The target was the archaeal hydrogenase maturation factor HypA.

Target sequence: MDEVMQKVGTVLVNLMQDLSRLSTNGEAHVRVNNHLCEPEQFEALFGHFTRGTILERINLHVEELDTRVECSCGYREQLVDSKKGYTKCPECGKFAEVKNNAYELVSPDPSRAGMRKSIKF

Starting binder sequence: MNLRVVKEFDVPSDNPEDRGYILVDGDIRVYAFKVFLLNVWAVMIFVVKGGKMKPLKTLLIDSETDYETVVRKIREKVAAQ

Backbone model:
Amino acid sequence: MDEVMQKVGTVLVNLMQDLSRLSTNGEAHVRVNNHLCEPEQFEALFGHFTRGTILERINLHVEELDTRVECSCGYREQLVDSKKGYTKCPECGKFAEVKNNAYELVSPDPSRAGMRKSIKF
Amino acid sequence: MNLRVVKEFDVPSDNPEDRGYILVDGDIRVYAFKVFLLNVWAVMIFVVKGGKMKPLKTLLIDSETDYETVVRKIREKVAAQ
Repeated sequence: MDEVMQKVGTVLVNLMQDLSRLSTNGEAHVRVNNHLCEPEQFEALFGHFTRGTILERINLHVEELDTRVECSCGYREQLVDSKKGYTKCPECGKFAEVKNNAYELVSPDPSRAGMRKSIKF
Repeated sequence: MNLRVVKEFDVPSDNPEDRGYILVDGDIRVYAFKVFLLNVWAVMIFVVKGGKMKPLKTLLIDSETDYETVVRKIREKVAAQ
């Protein structure tokens, strides 16, 4: 509980810093895992924290970031509430990594500036 | 009311001055983050009710404001609820 809200605040601060550096022109797109924060609540918090700052005019689009399994064989599936770092692929039988990020900055693309794209739990 | 710091932590950012604090007074939980590049304290205030965190208020406070004054402003906002 306290750790989740600490993480939400940390993600918000990182987003505000990233958008300040990336010189966006009014649009930004992020994905937020609903185990961290509901997209609507994340957008509302961003609006509250950016009012009166240079980020005030940014229209933030927030969509849900799913926990996913991705197998090297090409299998991809959304998982609901997995604690595991790996799960068995139903197509090929190999263990595939579970991707469980808390947050991802989609646009503006931070990788062109050498900045991180996502934050893990 | 007596908000006390129960945790101080590093925020993963490029700026070492970006610090986070958790303050507690009974059921009140406060998450305060100093955001250096924007010159603000970003503050989330919650109340714990039935084992759940319910949002109470969010604040932006000028980063030039010293810590004691930030805590006083938080106390004022909580008391107004």

None of these binders was made or tested, so every structure and binding effect below is a prediction.

## Design 1

The starting binder served as the reference, meaning the best design so far. Leu37 to Phe changed a residue in its third strand that lay against target Gln17 and Arg21. The target was predicted to find this design a looser partner. No reliable pose emerged, though a rigid ring may have fitted this spot less well than leucine.

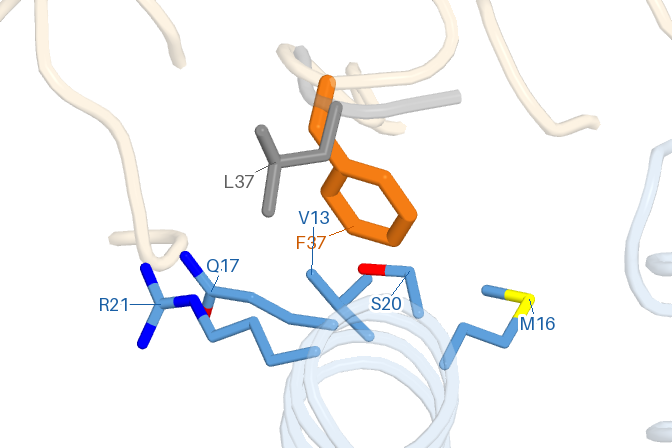
Leu37 to Phe near target Gln17 and Arg21, with the old side chain gray, the new one orange and target residues blue. Each close-up shows one of several predicted models, with close polar atoms joined by dashes; the text follows the consensus of the predictions, so the two can differ.

## Design 2

Lys7 to Asp, Asp18 to Glu and Tyr31 to Lys came together. Binder Lys7 (strand 1) and Asp18 (a loop) had hydrogen-bonded to target Gln6 and Gln17, respectively. Binder Tyr31 (strand 3) had hydrogen-bonded to target Asp2 and covered Met5. The mutations impaired predicted binding. The pose was uncertain, and losing the tyrosine's combination of ring and hydroxyl was only one possible cause.

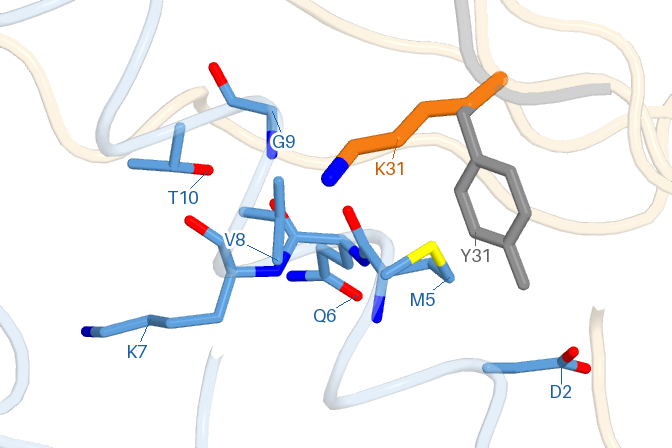
Tyr31 to Lys, overlaid on the earlier pose near target Asp2 and Met5.

## Design 3

Met53 to Thr altered binder strand 5, where the methionine had rested on target Met1 and Met5. The computed interface became weaker. The binder could not be placed with confidence, but short, polar threonine probably lacked the reach to cover these greasy side chains.

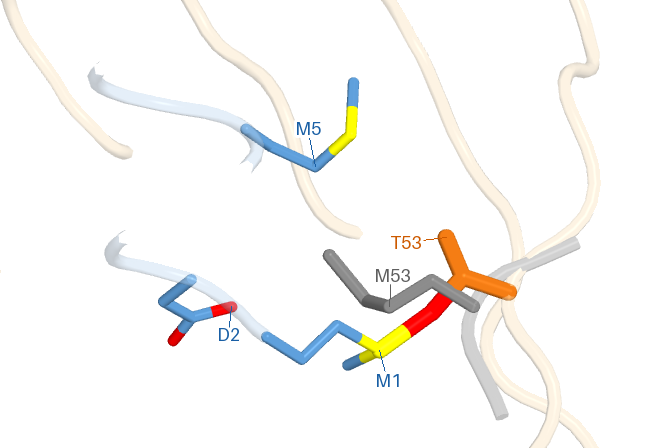
Met53 to Thr near target Met1, Asp2 and Met5.

## Design 4

Phe33 to Val replaced a ring in binder strand 3 that had sat over target Gly9 and Val13. The mutation likely disfavored complex formation, and no dependable pose was found. Glycine leaves a hollow on a helix surface, which phenylalanine presumably filled better than valine could.

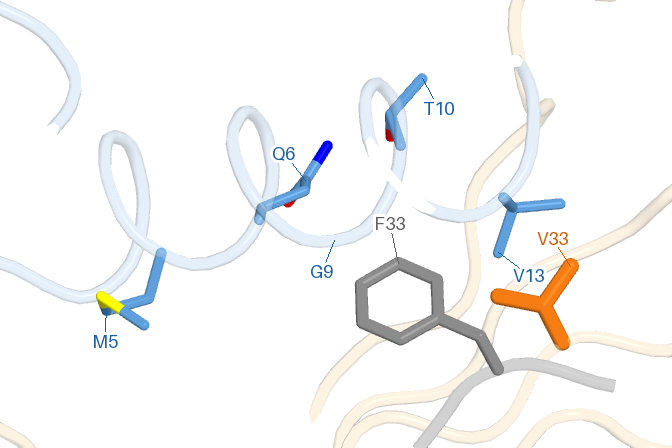
Phe33 to Val near target Gly9 and Val13.

## Design 5

Lys7 to Val, Leu37 to Phe and Met53 to Arg were combined. The old binder residues had met target Gln6, Gln17 and Arg21, and Met1 and Met5, respectively. The binder was predicted to hold the target far less firmly, with no clear pose. Phe37 had already been unfavorable alone, and a charge beside the target's methionines may have added to the cost.

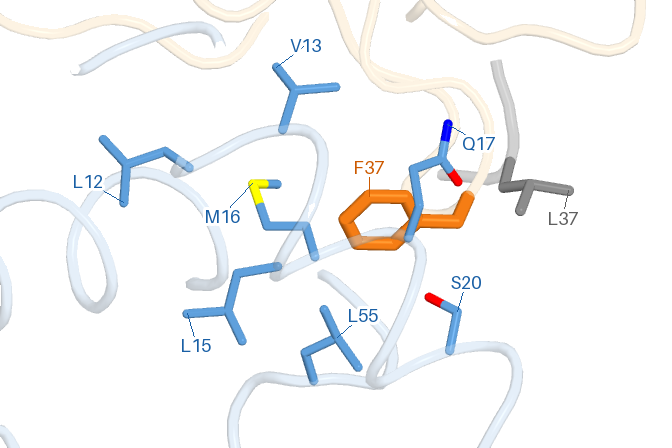
Leu37 to Phe, overlaid on the earlier pose near target Met16, Gln17 and Ser20.

## Design 6

This design carried Leu38 to Ile, Met44 to Tyr and Leu59 to Gln. The binder's loop residue Leu38 had nestled against target Met16, Ile54 and Leu55. Binder Met44 (strand 4) had contacted target Leu45 and Phe49, while binder Leu59 (strand 6) only grazed that phenylalanine. The target was expected to find this a much looser partner. Without a trustworthy pose, crowding of the hydrophobic patch by tyrosine remained a guess.

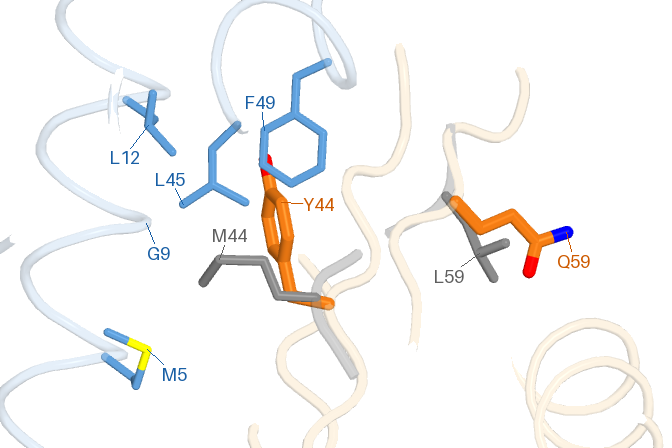
Met44 to Tyr and Leu59 to Gln, overlaid on the earlier pose near target Leu45 and Phe49.

## Design 7

Leu60 to Pro changed a residue in binder strand 6 that had leaned on target Phe49. The mutation greatly improved predicted binding, and this design became the reference. Pro60 lay against target His48, and binder Thr58 left target Phe49. Binder Ser63 gained a hydrogen bond to the target's Phe49 backbone, and binder Ile22 reached target Asp2 and Gln6. Proline restricts the backbone, so it may have reshaped this edge of the binder and helped the whole face settle.

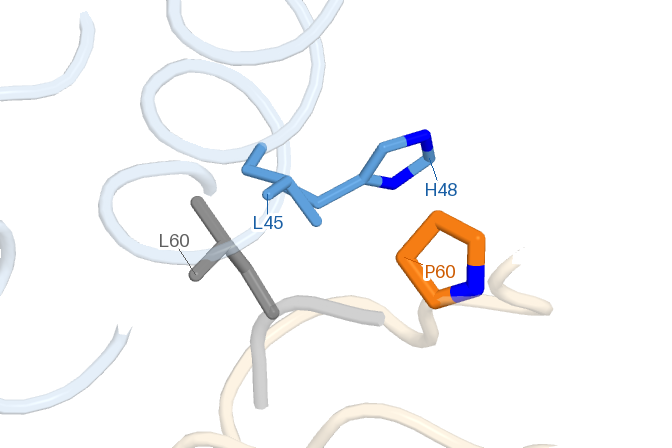
Leu60 to Pro near target Leu45 and His48, with the old binder overlaid on the new pose.

## Design 8

Pro12 to Glu and Asp14 to Glu, both in a binder loop, accompanied Val35 to Phe in strand 3. Pro12 had made a backbone hydrogen bond to target Asn14. Asp14 had formed salt bridges with target Arg21 and Lys117, despite sitting near target Asp18, and Val35 had touched target Val13. The modelled interface became weaker. Glu12 kept the backbone bond and Phe35 extended to target Met16 and Gln17, but Glu14 lost target Lys117. Either the longer acid or the added bulk could have been responsible.

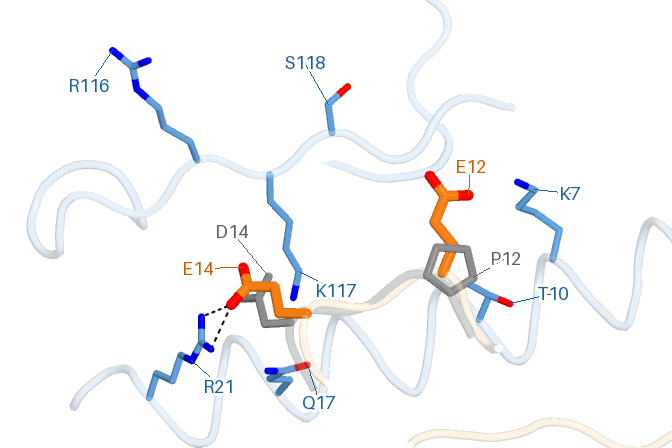
Asp14 to Glu and Pro12 to Glu near target Thr10, Arg21 and Lys117.

## Design 9

Thr65 to Val removed a hydroxyl from a binder loop residue with no lasting target contact. This likely disfavored complex formation. Val65 also stayed clear of the target, while binder Pro60 and Ser63 lost their hold on target His48 and Phe49. The effect was presumably indirect, perhaps through the loop's shape.

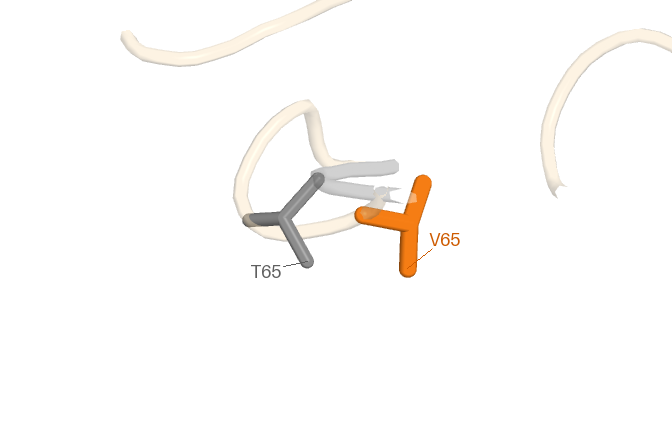
Thr65 to Val, with the old binder overlaid on the new pose and no target residue close enough to draw.

## Design 10

Lys7 to Ile and Phe9 to Tyr in strand 1 came with Leu37 to Val. Binder Lys7 had by now only brushed target Gln6, binder Phe9 had rested on it, and binder Leu37 had touched target Gln17. The binder held the target less firmly in the prediction. Tyr9 and Val37 kept those partners and Ile7 grazed target Asp2, but binder Val35 lost target Val13. The contacts did not single out a cause.

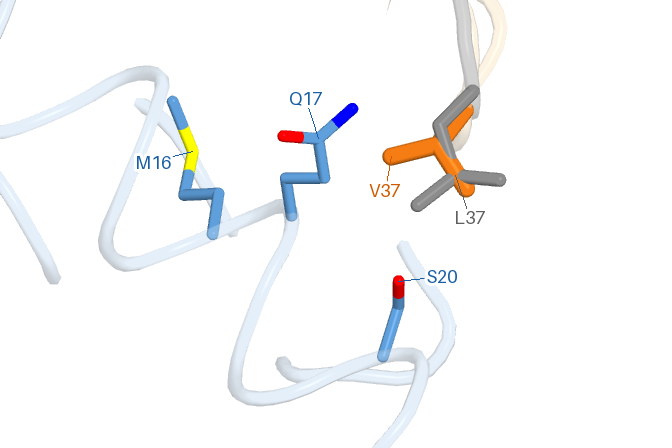
Leu37 to Val near target Met16, Gln17 and Ser20.

## Design 11

Pro12 to Glu, Asn15 to Thr and Asp62 to Trp all fell in binder loops. Pro12 had bonded through its backbone to target Asn14, Asn15 had skimmed target Gln17 and Arg21, and Asp62 had paired with target Arg51. The target was predicted to find this an essentially unchanged partner, so the reference stayed. Glu12 added a salt bridge to target Lys7, Thr15 hydrogen-bonded to target Arg21, and Trp62 moved onto target Thr53. These gains may have offset the lost Arg51 pairing and the contacts lost by binder Pro60 and Ser63.

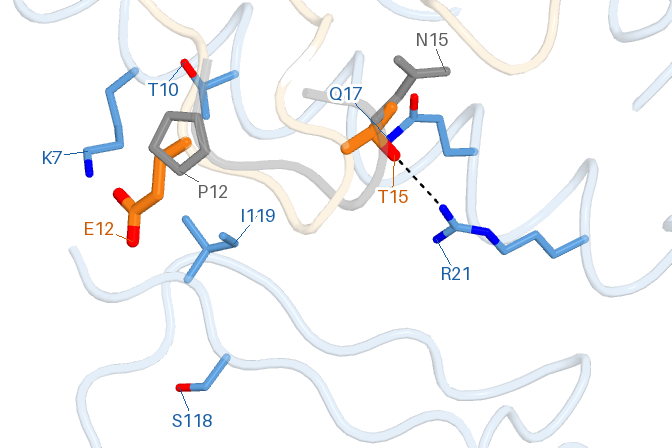
Pro12 to Glu and Asn15 to Thr near target Lys7, Arg21 and Ile119.

## Design 12

Ala42 to Glu, Leu59 to Thr and Pro60 to Leu were introduced together. Binder Ala42 (strand 4) had touched target Phe49, binder Leu59 had no stable partner, and binder Pro60 had met target His48. The mutations severely impaired predicted binding. The pose shifted, Glu42 sat against target Met16 and Phe49, and neither Thr59 nor Leu60 made steady contact. Removing the helpful proline probably hurt, as might placing an acid among hydrophobic groups.

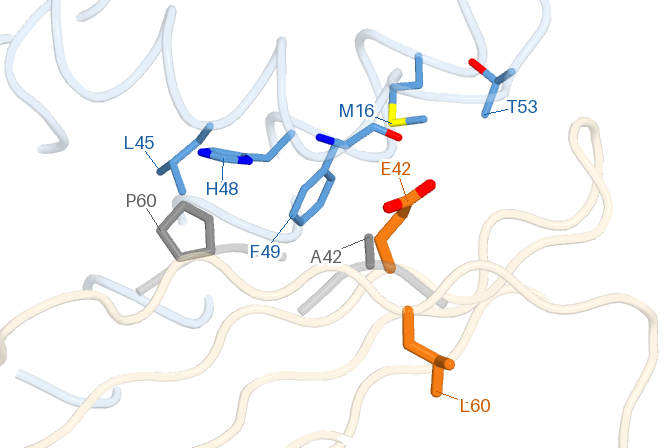
Ala42 to Glu and Pro60 to Leu near target Met16, His48 and Phe49.

## Design 13

Asp14 to Glu and Thr58 to Phe, both in loops, joined Pro60 to Leu. Binder Asp14 had bridged target Arg21 and Lys117, binder Thr58 had no consistent contact, and binder Pro60 had touched target His48. The computed interface became much weaker. Phe58 spread over target Leu45, His48 and Phe49, and Leu60 returned to Phe49, but Glu14 lost its salt bridges. The new packing apparently could not make up for losing those bridges, the proline, or both.

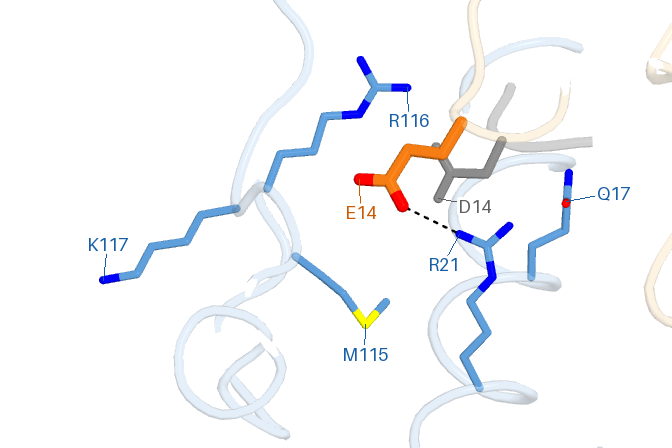
Asp14 to Glu near target Gln17, Arg21 and Lys117.

## Design 14

This design combined Ile22 to Leu, Leu38 to Ala and Ala42 to Ile. Binder Ile22 (strand 2) had lain on target Asp2 and Gln6, binder Leu38 on target Met16, Ile54 and Leu55, and binder Ala42 on target Phe49. The set likely disfavored complex formation strongly and gave no credible pose. Branched isoleucine may have been awkward at position 42, but the three effects could not be separated.

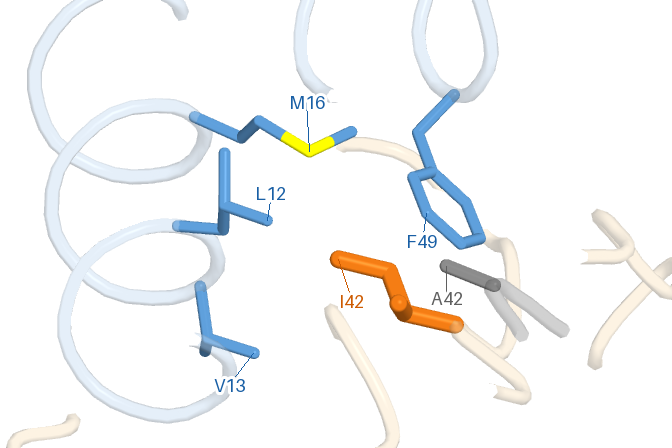
Ala42 to Ile near target Leu12, Met16 and Phe49.

## Design 15

Arg29 to Met, Phe33 to Leu and Met44 to Arg altered binder strands 3 and 4. Arg29 had formed a salt bridge with target Asp2, Phe33 had covered target Gly9 and Val13, and Met44 had met target Leu45 and Phe49. The binder was expected to hold the target far less firmly, and its placement was unresolved. Each change was a plausible liability: a charge pair removed, a ring lost, and a charge brought to a hydrophobic patch.

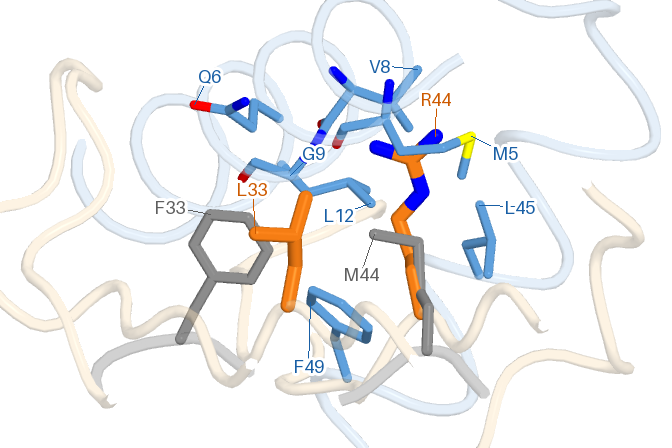
Met44 to Arg and Phe33 to Leu, overlaid on the earlier pose near target Gly9, Leu45 and Phe49.

## Design 16

Val35 to Phe was tried alone, at the binder position that had touched target Val13. The target was predicted to find this a much looser partner. The ring reached target Val13, Met16 and Gln17, but binder Leu38 lost target Met16, binder Asp18 lost its bond to target Gln17, and binder Pro60 left target His48. With these neighbors, the ring seemed to displace existing contacts.

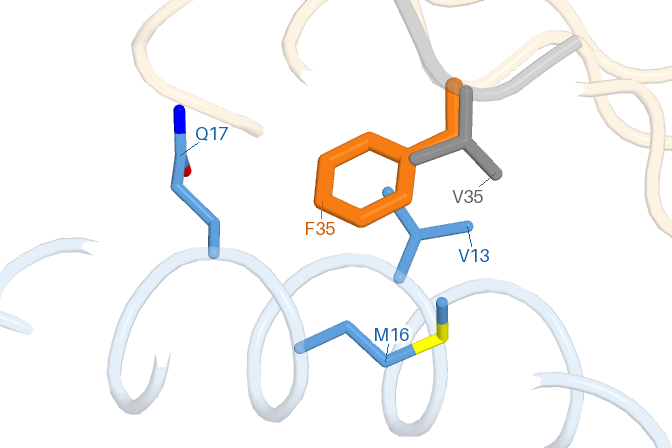
Val35 to Phe near target Val13, Met16 and Gln17.

## Design 17

Ala42 to Met lengthened the binder side chain facing target Phe49. It had no appreciable effect on predicted binding and was not carried forward. Met42 reached target Leu12 and Met16 as well as Phe49, while binder Phe33 traded target Val13 for Gln6. Flexible methionine apparently fitted, but rearranged the packing without improving it.

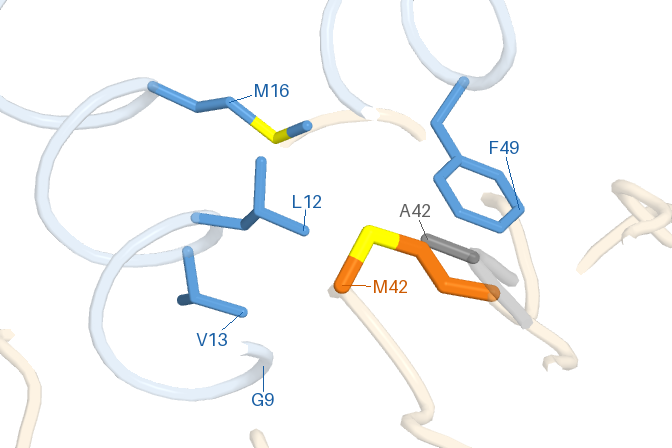
Ala42 to Met near target Leu12, Met16 and Phe49.

## Design 18

Lys7 to Glu, Val35 to Phe and Leu38 to Gly were combined. Binder Lys7 had grazed target Gln6, binder Val35 had touched target Val13, and binder Leu38 had lain against target Met16, Ile54 and Leu55. The modelled interface became stronger, and all three mutations passed into the new reference.

The pose shifted. Phe35 covered target Val13 and Met16, while Gly38 only skimmed target Ser20 and Ile54. Binder Leu37 moved onto target Met16, and the backbone of binder Phe36 hydrogen-bonded to target Gln17. Glu7 sat near the like charge of target Asp2, hardly an obvious benefit. Since Phe35 alone had been costly, removing the leucine side chain may have made room for the ring, although no design isolated that pairing.

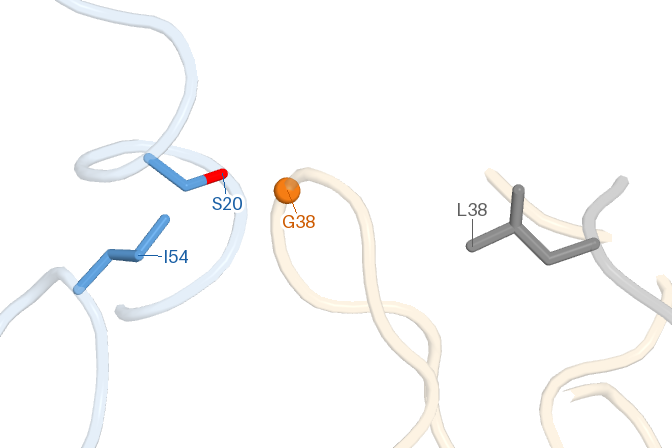
Leu38 to Gly near target Ser20 and Ile54, with the old binder overlaid on the new pose.

## Design 19

Ser13 to Gln, in a loop, came with Tyr31 to Arg and Phe33 to Val. Binder Ser13 had lightly touched target Asn14, Gln17 and Lys117. Binder Tyr31 had engaged target Asp2 and Met5, and binder Phe33 had covered target Gln6, Gly9 and Val13. The mutations likely disfavored complex formation by a wide margin, and no convincing pose emerged. Losing both rings was a plausible cause, particularly as Val33 alone had been unfavorable earlier.

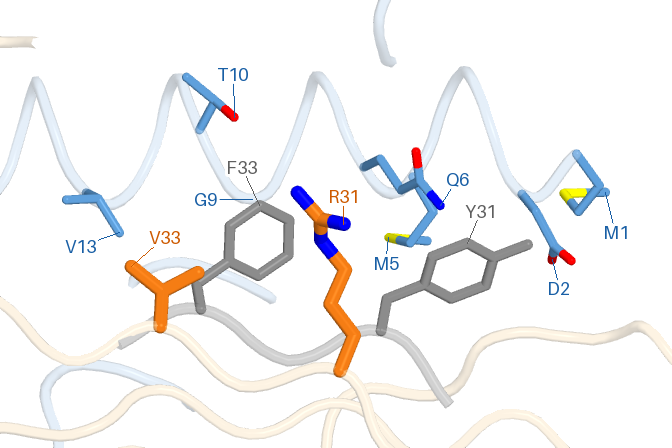
Phe33 to Val and Tyr31 to Arg near target Asp2, Met5, Gly9 and Val13.

## What the predictions favored

Design 18 was the best overall, with a confidently modelled interface and far better predicted binding than the start. It carried Lys7 to Glu, Val35 to Phe, Leu38 to Gly and Leu60 to Pro.

Final binder sequence: MNLRVVEEFDVPSDNPEDRGYILVDGDIRVYAFKFFLGNVWAVMIFVVKGGKMKPLKTLPIDSETDYETVVRKIREKVAAQ

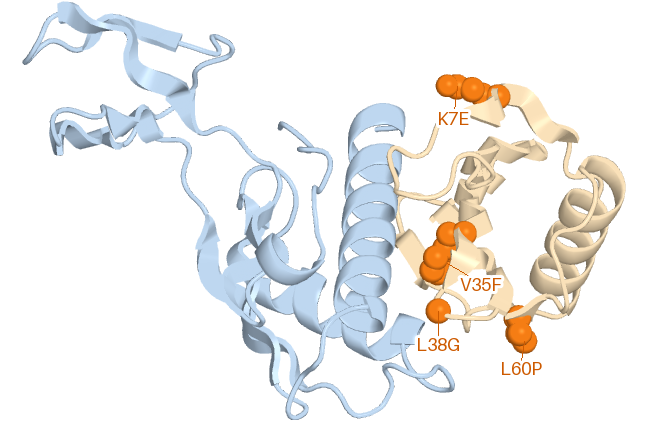
The final complex, with the target pale blue, the binder pale orange and side chains that differ from the start as orange spheres.

The predictions favored a hydrophobic strand face laid across the target's helices. Binder Phe33 supplied a ring over target Gly9 and Val13, and binder Tyr31 a ring and hydroxyl for target Met5 and Asp2. Binder Met44, Phe46 and Met53 provided nonpolar cover for the target patch around Leu12, Leu45 and Phe49. At the rim, binder Arg29 and Asp14 complemented target Asp2 and Arg21, while the backbone of binder residues 55 to 57 hydrogen-bonded to target His48.

Proline at binder position 60 gave the clearest single gain, perhaps through backbone shape. Phenylalanine at 35 was favored only alongside Gly38 and Glu7. The single mutations argued against valine at 33 or 65, phenylalanine at 37 and threonine at 53. Less directly, the combinations argued against replacing Tyr31, lengthening Asp14, or putting charges at 42 and 44. Extra contacts did not by themselves improve predicted binding, so added bulk seemed useful only where its neighbors left room.